The surface covered here is a greasy helix face on cyclic pyranopterin monophosphate synthase, an enzyme of molybdenum cofactor biosynthesis. An acidic, proline-containing loop flanks it on one side and an exposed strand on another, and a second helix stands nearby. The binder is a 94-residue minibinder.

Target sequence: MSKLSHIDKGNRPTMVDVSHKKATDRTAHARTLVEFPADVASRFSGGDIETAKGPVFVTAIIAGVMAAKRTHELIPFCHPLGLDNCNITIELDEKKRVVIDCHCKVHHRTGVEMEALTGASVAALTVYDMCKALSHEITISQTRLISKTGGKHEYHDDSA

On the target, Val58, Ile61, Ile62, Val65 and Met66 form the greasy face, which ends in the charged Lys69, Arg70 and Glu73. The loop runs from Asp48 to Pro55, the strand from Asp84 to Ile88, and the second helix offers Val122, Thr126, Asp129 and Met130.

All structures and binding effects described here are computed predictions; none has been measured in the laboratory.

Starting binder, the first template: RRRLYRFFAELLRRVERDPALRRRQERLERLVREEKAARGFDPDAPVSLDELRDIVRAAAARVFDADYQVVPSRGRVFVLLDTTIFAFSPEALD

### Design 1: Phe78Met

Phe78 lies on the binder's second strand. The starting binder has no well-defined modelled placement on the target, so its contacts cannot be stated. The mutation is predicted to be tolerated, with affinity essentially unchanged, and the template stays as it is. Met78 has no reliable placement either, so the exchange of an aromatic ring for a flexible thioether teaches little here.

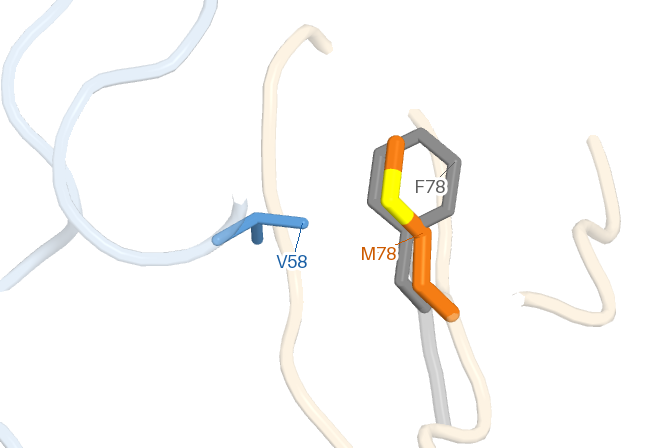
Phe78Met near target Val58, with the old side chain in gray, the new one in orange and the target in blue. Only one of the repeated predictions is pictured each time, with dashes for its possible hydrogen bonds; the text goes by what most predictions agree on, which may be fewer bonds.

### Design 2: Phe78Trp/Leu80Ile

Both positions are on strand 2, and neither old residue has a dependable contact. Predicted affinity is about the same, and the template is kept. The binder's placement remains unsettled, so neither the larger ring at 78 nor the branched side chain at 80 can be judged.

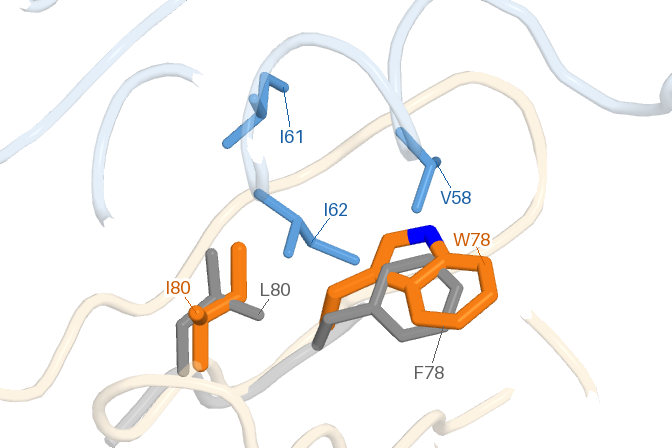
Phe78Trp/Leu80Ile near target Val58, Ile61 and Ile62, with the old binder laid onto the new pose.

### Design 3: Arg74Leu

Arg74 is in a binder loop, again without a contact that can be trusted. The mutation is expected to enhance affinity, and Arg74Leu is carried into the template. Leu74 now rests against target Asp48, Glu50 and Pro55. A likely reason is that an uncharged, greasy side chain suits Pro55 and the carbon portions of its acidic neighbors.

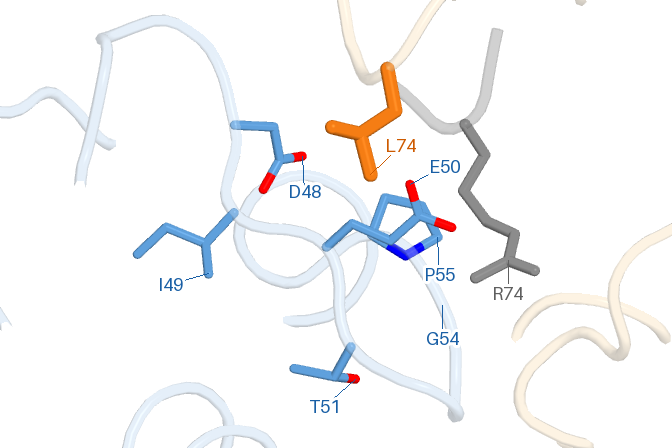
Arg74Leu beside the target loop, including Asp48, Glu50 and Pro55.

### Design 4: Leu11Glu/Pro72Gln

Leu11, on the binder's first helix, packs against target Ile62. Pro72, on strand 1, has no lasting contact with the target. Together the mutations are predicted to make the design bind more weakly, and the template is unchanged. The modelled placement is no longer well defined. A negative charge facing Ile62 is a plausible cause, though the pair does not show how much Pro72Gln contributes.

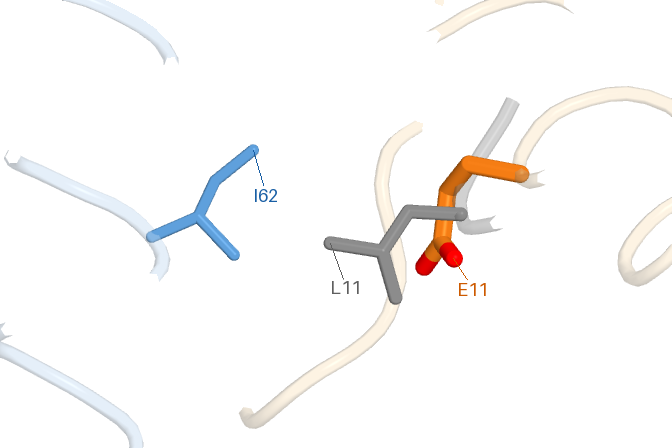
Leu11Glu facing target Ile62.

### Design 5: Leu11Tyr

The same helix position, where Leu11 meets Ile62, now receives an aromatic residue with a hydroxyl group. Predicted affinity is lower, and the template keeps Leu11. Tyr11 has no settled position against the target. In this template the bulkier, more polar side chain probably fits less well than leucine.

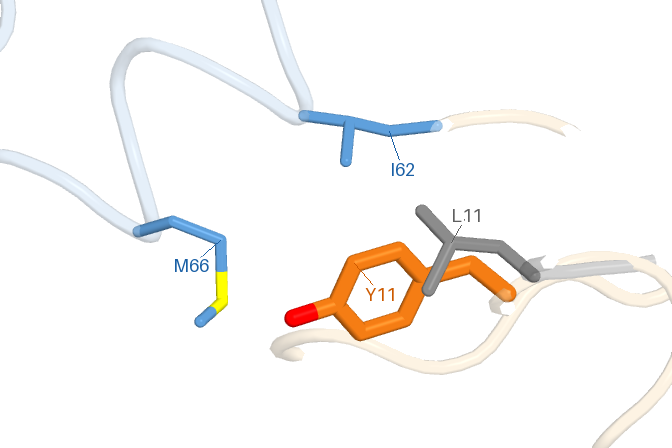
Leu11Tyr near target Ile62 and Met66.

### Design 6: Thr83Glu

Thr83, in a binder loop, sits against target Met66. With glutamate there, the design is predicted to bind much more tightly, and Thr83Glu joins the template. Glu83 keeps the Met66 contact, while binder Leu80 now also reaches Val58. The added negative charge probably suits this end of the target helix, where Lys69 and Arg70 are close by, although no salt bridge from Glu83 is seen yet.

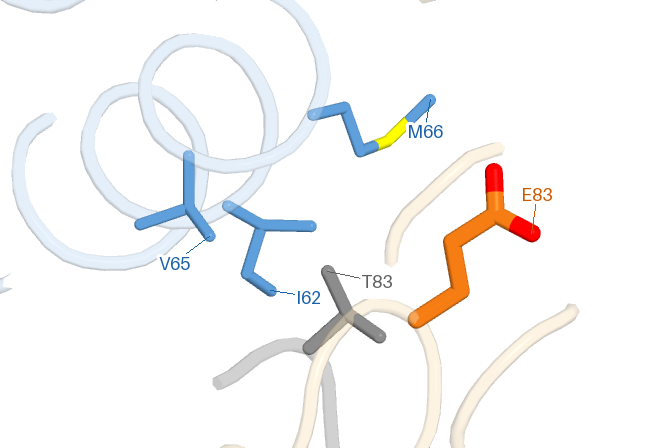
Thr83Glu near target Ile62, Val65 and Met66.

### Design 7: Gln69Val/Glu83Ile

Gln69, on strand 1, packs on target Asn87 and Ile88, and its side chain hydrogen-bonds to the backbone of Ile88. Glu83 lies on Met66. The double mutation is predicted to be severely damaging, so the template retains both residues. Neither new side chain has a defined place at the interface. Valine cannot replace the glutamine's hydrogen bond and isoleucine lacks the glutamate's charge, but the two effects cannot be separated.

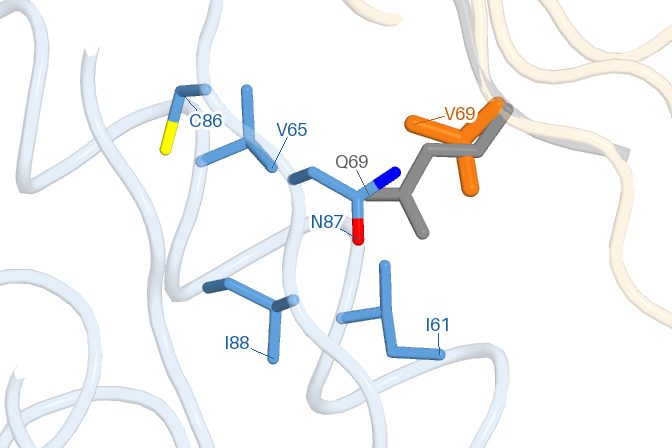
Gln69Val near target Cys86, Asn87 and Ile88, with the variant laid onto the earlier design's pose.

### Design 8: Phe78Tyr

Position 78 returns, now with a defined contact: Phe78 packs on target Val58. Adding a hydroxyl group is predicted to be advantageous, and Phe78Tyr enters the template. Yet Tyr78 touches Val58 only lightly, less than phenylalanine did. The contacts therefore do not explain the gain.

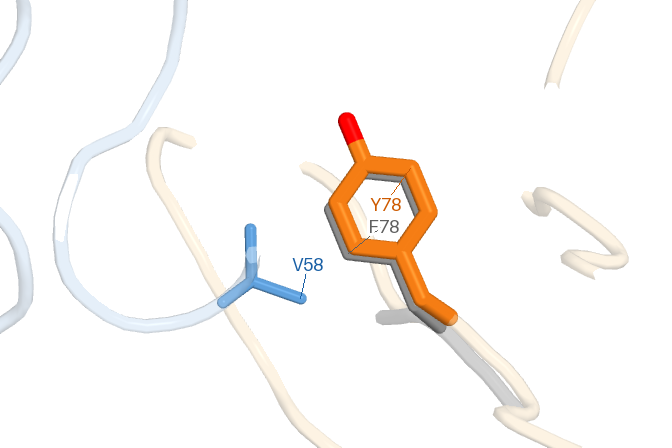
Phe78Tyr beside target Val58.

### Design 9: Val71Ile

Val71, on strand 1, packs against target Ile61. The slightly larger isoleucine is expected to reduce affinity, and the template keeps valine. Ile71 still meets Ile61, but Leu80 moves from Val58 and Ile61 to Val65, and Asp67 loses its hydrogen bond to the backbone of Cys86. The extra bulk may be crowding its neighbors.

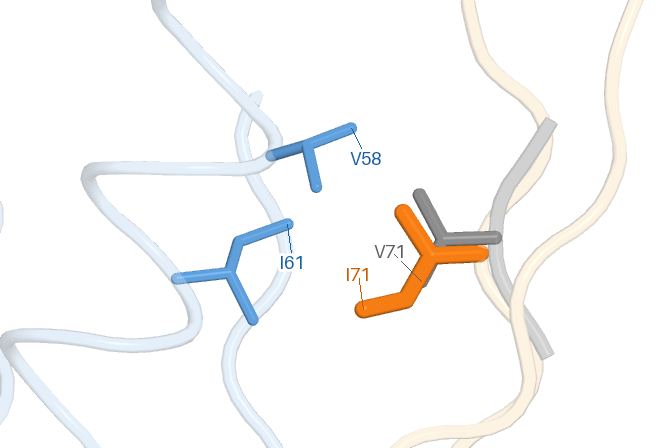
Val71Ile near target Val58 and Ile61.

### Design 10: Phe7Pro/Leu11Tyr

Phe7, in the loop before helix 1, packs on target Thr59 and Ile62; Leu11 also packs on Ile62. Predicted affinity is higher with both mutations, and both are carried forward. Pro7 merely grazes Lys53, while Tyr11 keeps the contact with Ile62. Binder Tyr5 now packs on Thr59 and Thr126 and hydrogen-bonds to Asp129. Removing the bulky Phe7 may make room for Tyr5 at Thr59. Leu11Tyr alone was unfavorable in an earlier template, so its benefit may depend on Phe7Pro or on the other changes made since.

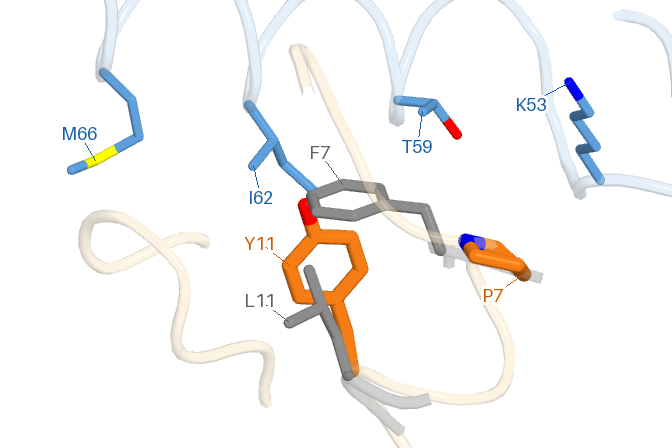
Phe7Pro/Leu11Tyr near target Lys53, Thr59, Ile62 and Met66.

### Design 11: Leu4Ile

Leu4, in the N-terminal loop, makes only slight contact with target Ala63 and Val122. Its replacement by isoleucine is predicted to weaken binding, and the template is retained. Ile4 has no steady contact, and neighboring Tyr5 no longer packs on Thr59, Thr126 or Met130. Leucine and isoleucine are equally greasy, so the difference probably lies in side-chain shape and its effect on Tyr5.

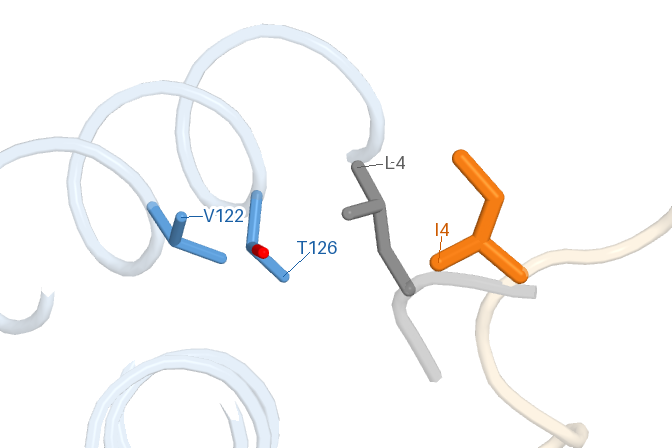
Leu4Ile near target Val122 and Thr126.

### Design 12: Leu80Phe

Leu80, on strand 2, packs on target Val58, Ile61 and Ile62. Phenylalanine at this position is expected to reduce affinity sharply, so leucine stays. Phe80 keeps only Ile62. Elsewhere, Tyr5 leaves Met130, Asp67 leaves Asp84, and the backbone hydrogen bond between Phe8 and Lys53 is lost. The ring is probably too large for this site.

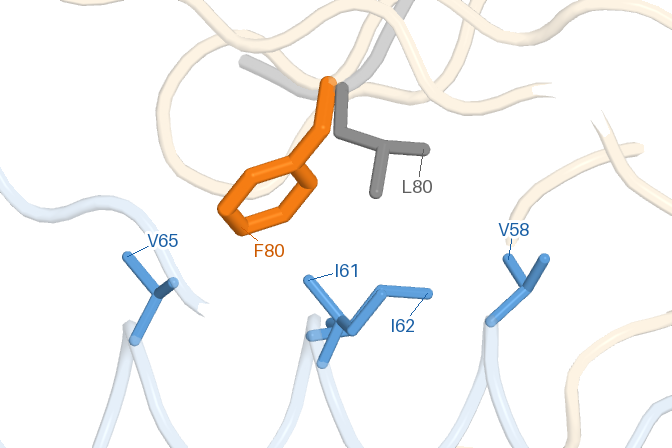
Leu80Phe near target Val58, Ile61, Ile62 and Val65.

### Design 13: Phe8Leu

Phe8, on helix 1, packs on target Pro55, Val58 and Ile62, and its backbone hydrogen-bonds with that of Lys53. With leucine, the design is predicted to bind far more weakly, and the template is unchanged. Leu8 retains only Pro55; Tyr5 loses Thr126 and its hydrogen bond to Asp129, and Leu80 loses Val58. The smaller, non-aromatic side chain probably fills the site less well.

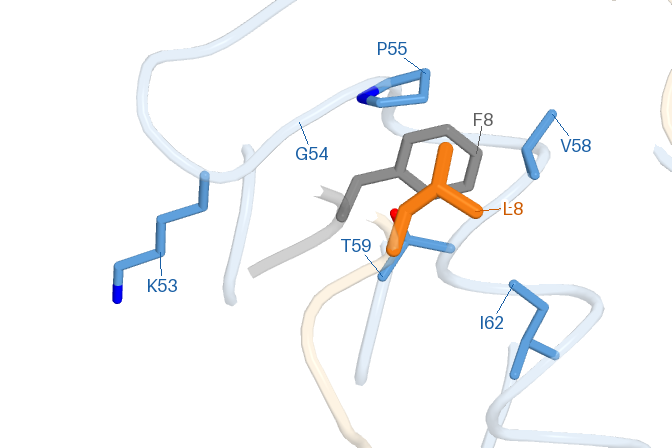
Phe8Leu near target Lys53, Pro55, Val58 and Ile62.

### Design 14: Phe8Ala/Gln69Met

This design alters two established contact residues: Phe8, with its packing and backbone bond to Lys53, and Gln69, which packs on Asn87 and Ile88 and bonds to the Ile88 backbone. The combination is predicted to be highly damaging, and neither mutation is kept. The modelled placement becomes unreliable. Alanine removes most of the greasy bulk and methionine lacks the amide, but their shares of the loss are unknown.

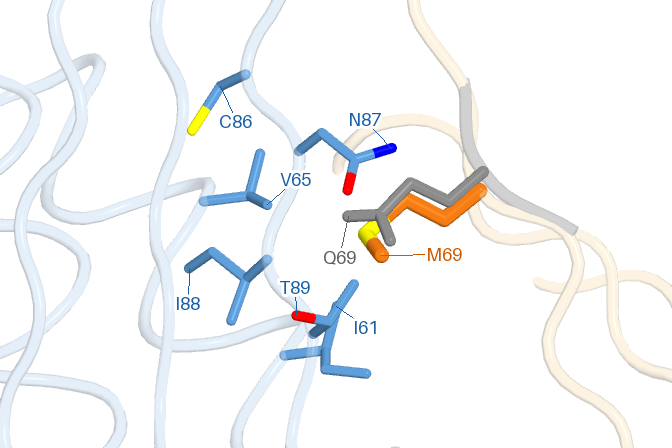
Gln69Met near target Cys86, Asn87 and Ile88, with the variant laid onto the earlier design's pose.

### Design 15: Ile85Met

Ile85, on strand 3, packs on target Ile62. Predicted affinity is lower with methionine, and the template keeps isoleucine. Met85 only brushes Val58 and Ile62, and Phe8 loses its own contact with Ile62. Both side chains are greasy, so the longer, more flexible shape of methionine is the likelier problem.

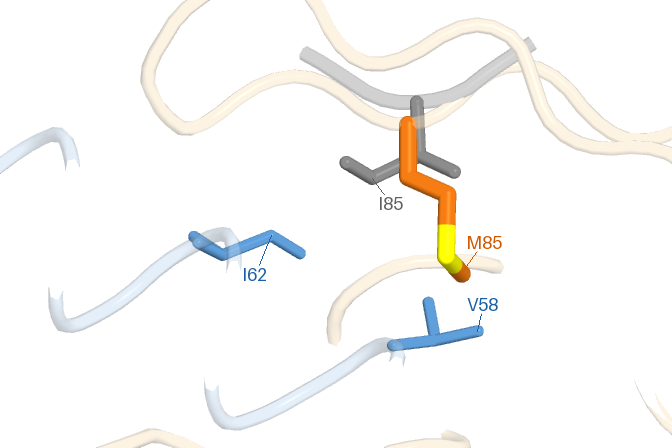
Ile85Met near target Val58 and Ile62.

### Design 16: Tyr5Phe/Gln69Arg

Tyr5 packs on target Lys53, Thr59, Thr126, Asp129 and Met130 and hydrogen-bonds to Asp129. Gln69 makes the strand contacts already described. The pair is predicted to reduce affinity greatly, and the template is retained. The binder shifts on the target: Phe5 has no steady contact, and Arg69 packs only on Asn87. The Lys53 bond of Phe8, the Asn85 bond of Ala66 and the Asp67–Lys69 salt bridge all disappear. Phenylalanine lacks the hydroxyl needed to bond Asp129, but the effect of Gln69Arg cannot be separated.

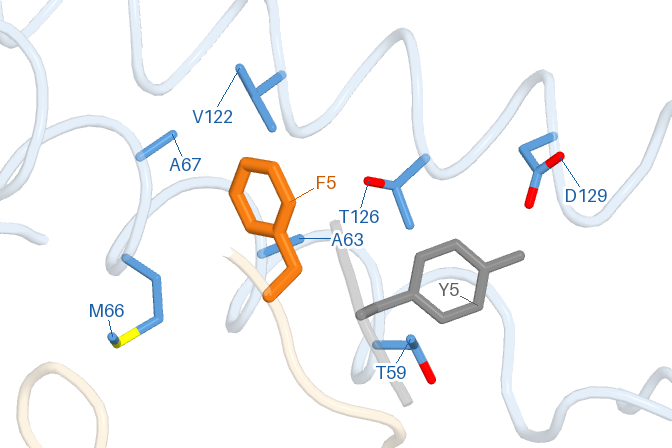
Tyr5Phe near target Thr59, Thr126 and Asp129.

### Design 17: Tyr68Ile

Tyr68, in the loop before strand 1, lightly touches target Asn85. The exchange for isoleucine is predicted to be strongly damaging, and it is not adopted. Ile68 has no steady contact. Tyr5 gains Ala63 but loses Thr59, Thr126 and the Asp129 bond, while Val71 and Ser73 move onto Val58. So slight a direct contact does not account for so large a loss; Tyr68 may help hold the binder's own shape.

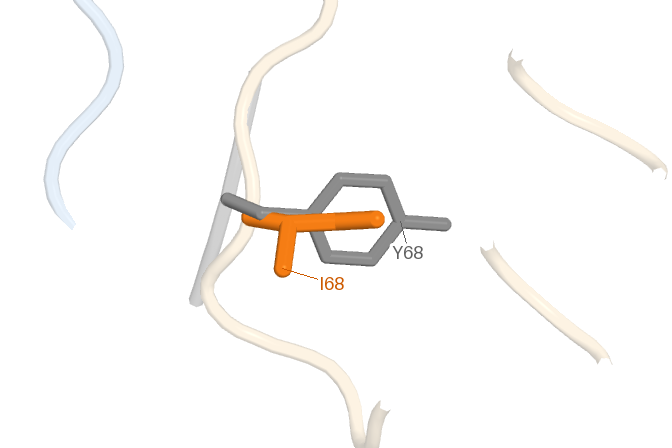
Tyr68Ile, with no target residue close enough to be drawn.

### The final template

The best design overall carries Phe7Pro, Leu11Tyr, Arg74Leu, Phe78Tyr and Thr83Glu, and is predicted to bind far more tightly than the starting binder.

Final sequence: RRRLYRPFAEYLRRVERDPALRRRQERLERLVREEKAARGFDPDAPVSLDELRDIVRAAAARVFDADYQVVPSLGRVYVLLDETIFAFSPEALD

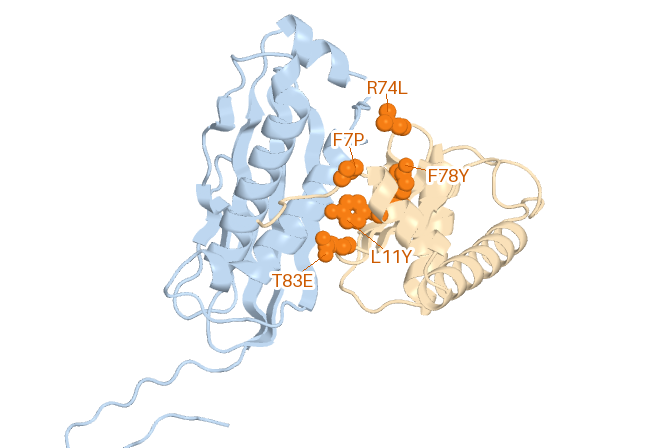
The final complex, with the target in pale blue, the binder in pale orange and the side chains that differ from the start as orange spheres.

### What this target wants from a binder

The predictions favor a closely fitted greasy core on the target's Val58–Met66 helix face. Phe8, Val71, Leu80 and Ile85 form much of it, and single changes to Leu8, Ile71, Phe80 or Met85 all lower predicted affinity. Size and shape matter here as well as greasiness. Tyr11 is favored together with Pro7, but not alone in the earlier template.

Around this core, polar groups need partners. Tyr5 reaches Asp129, and Gln69 bonds to the Ile88 backbone; every replacement tried at 69 is strongly unfavorable, though always alongside another mutation. Acidic residues suit the basic end of the helix: in the final model Asp67 and Asp82 pair with Lys69, and Glu83 with Arg70. Arg2 pairs with Glu73.

At the acidic loop, Leu74 is preferred to arginine, while Ser73 hydrogen-bonds to Asp48. Tyr78 is preferred to phenylalanine for reasons the contacts leave open. Leu4 and Tyr68 are best kept despite their slight contacts. The predictions advise against oversized residues at 71 and 80, a smaller one at 8, and the loss of hydrogen-bonding groups at 5 and 69, with the last two less certain because they were tested only in pairs.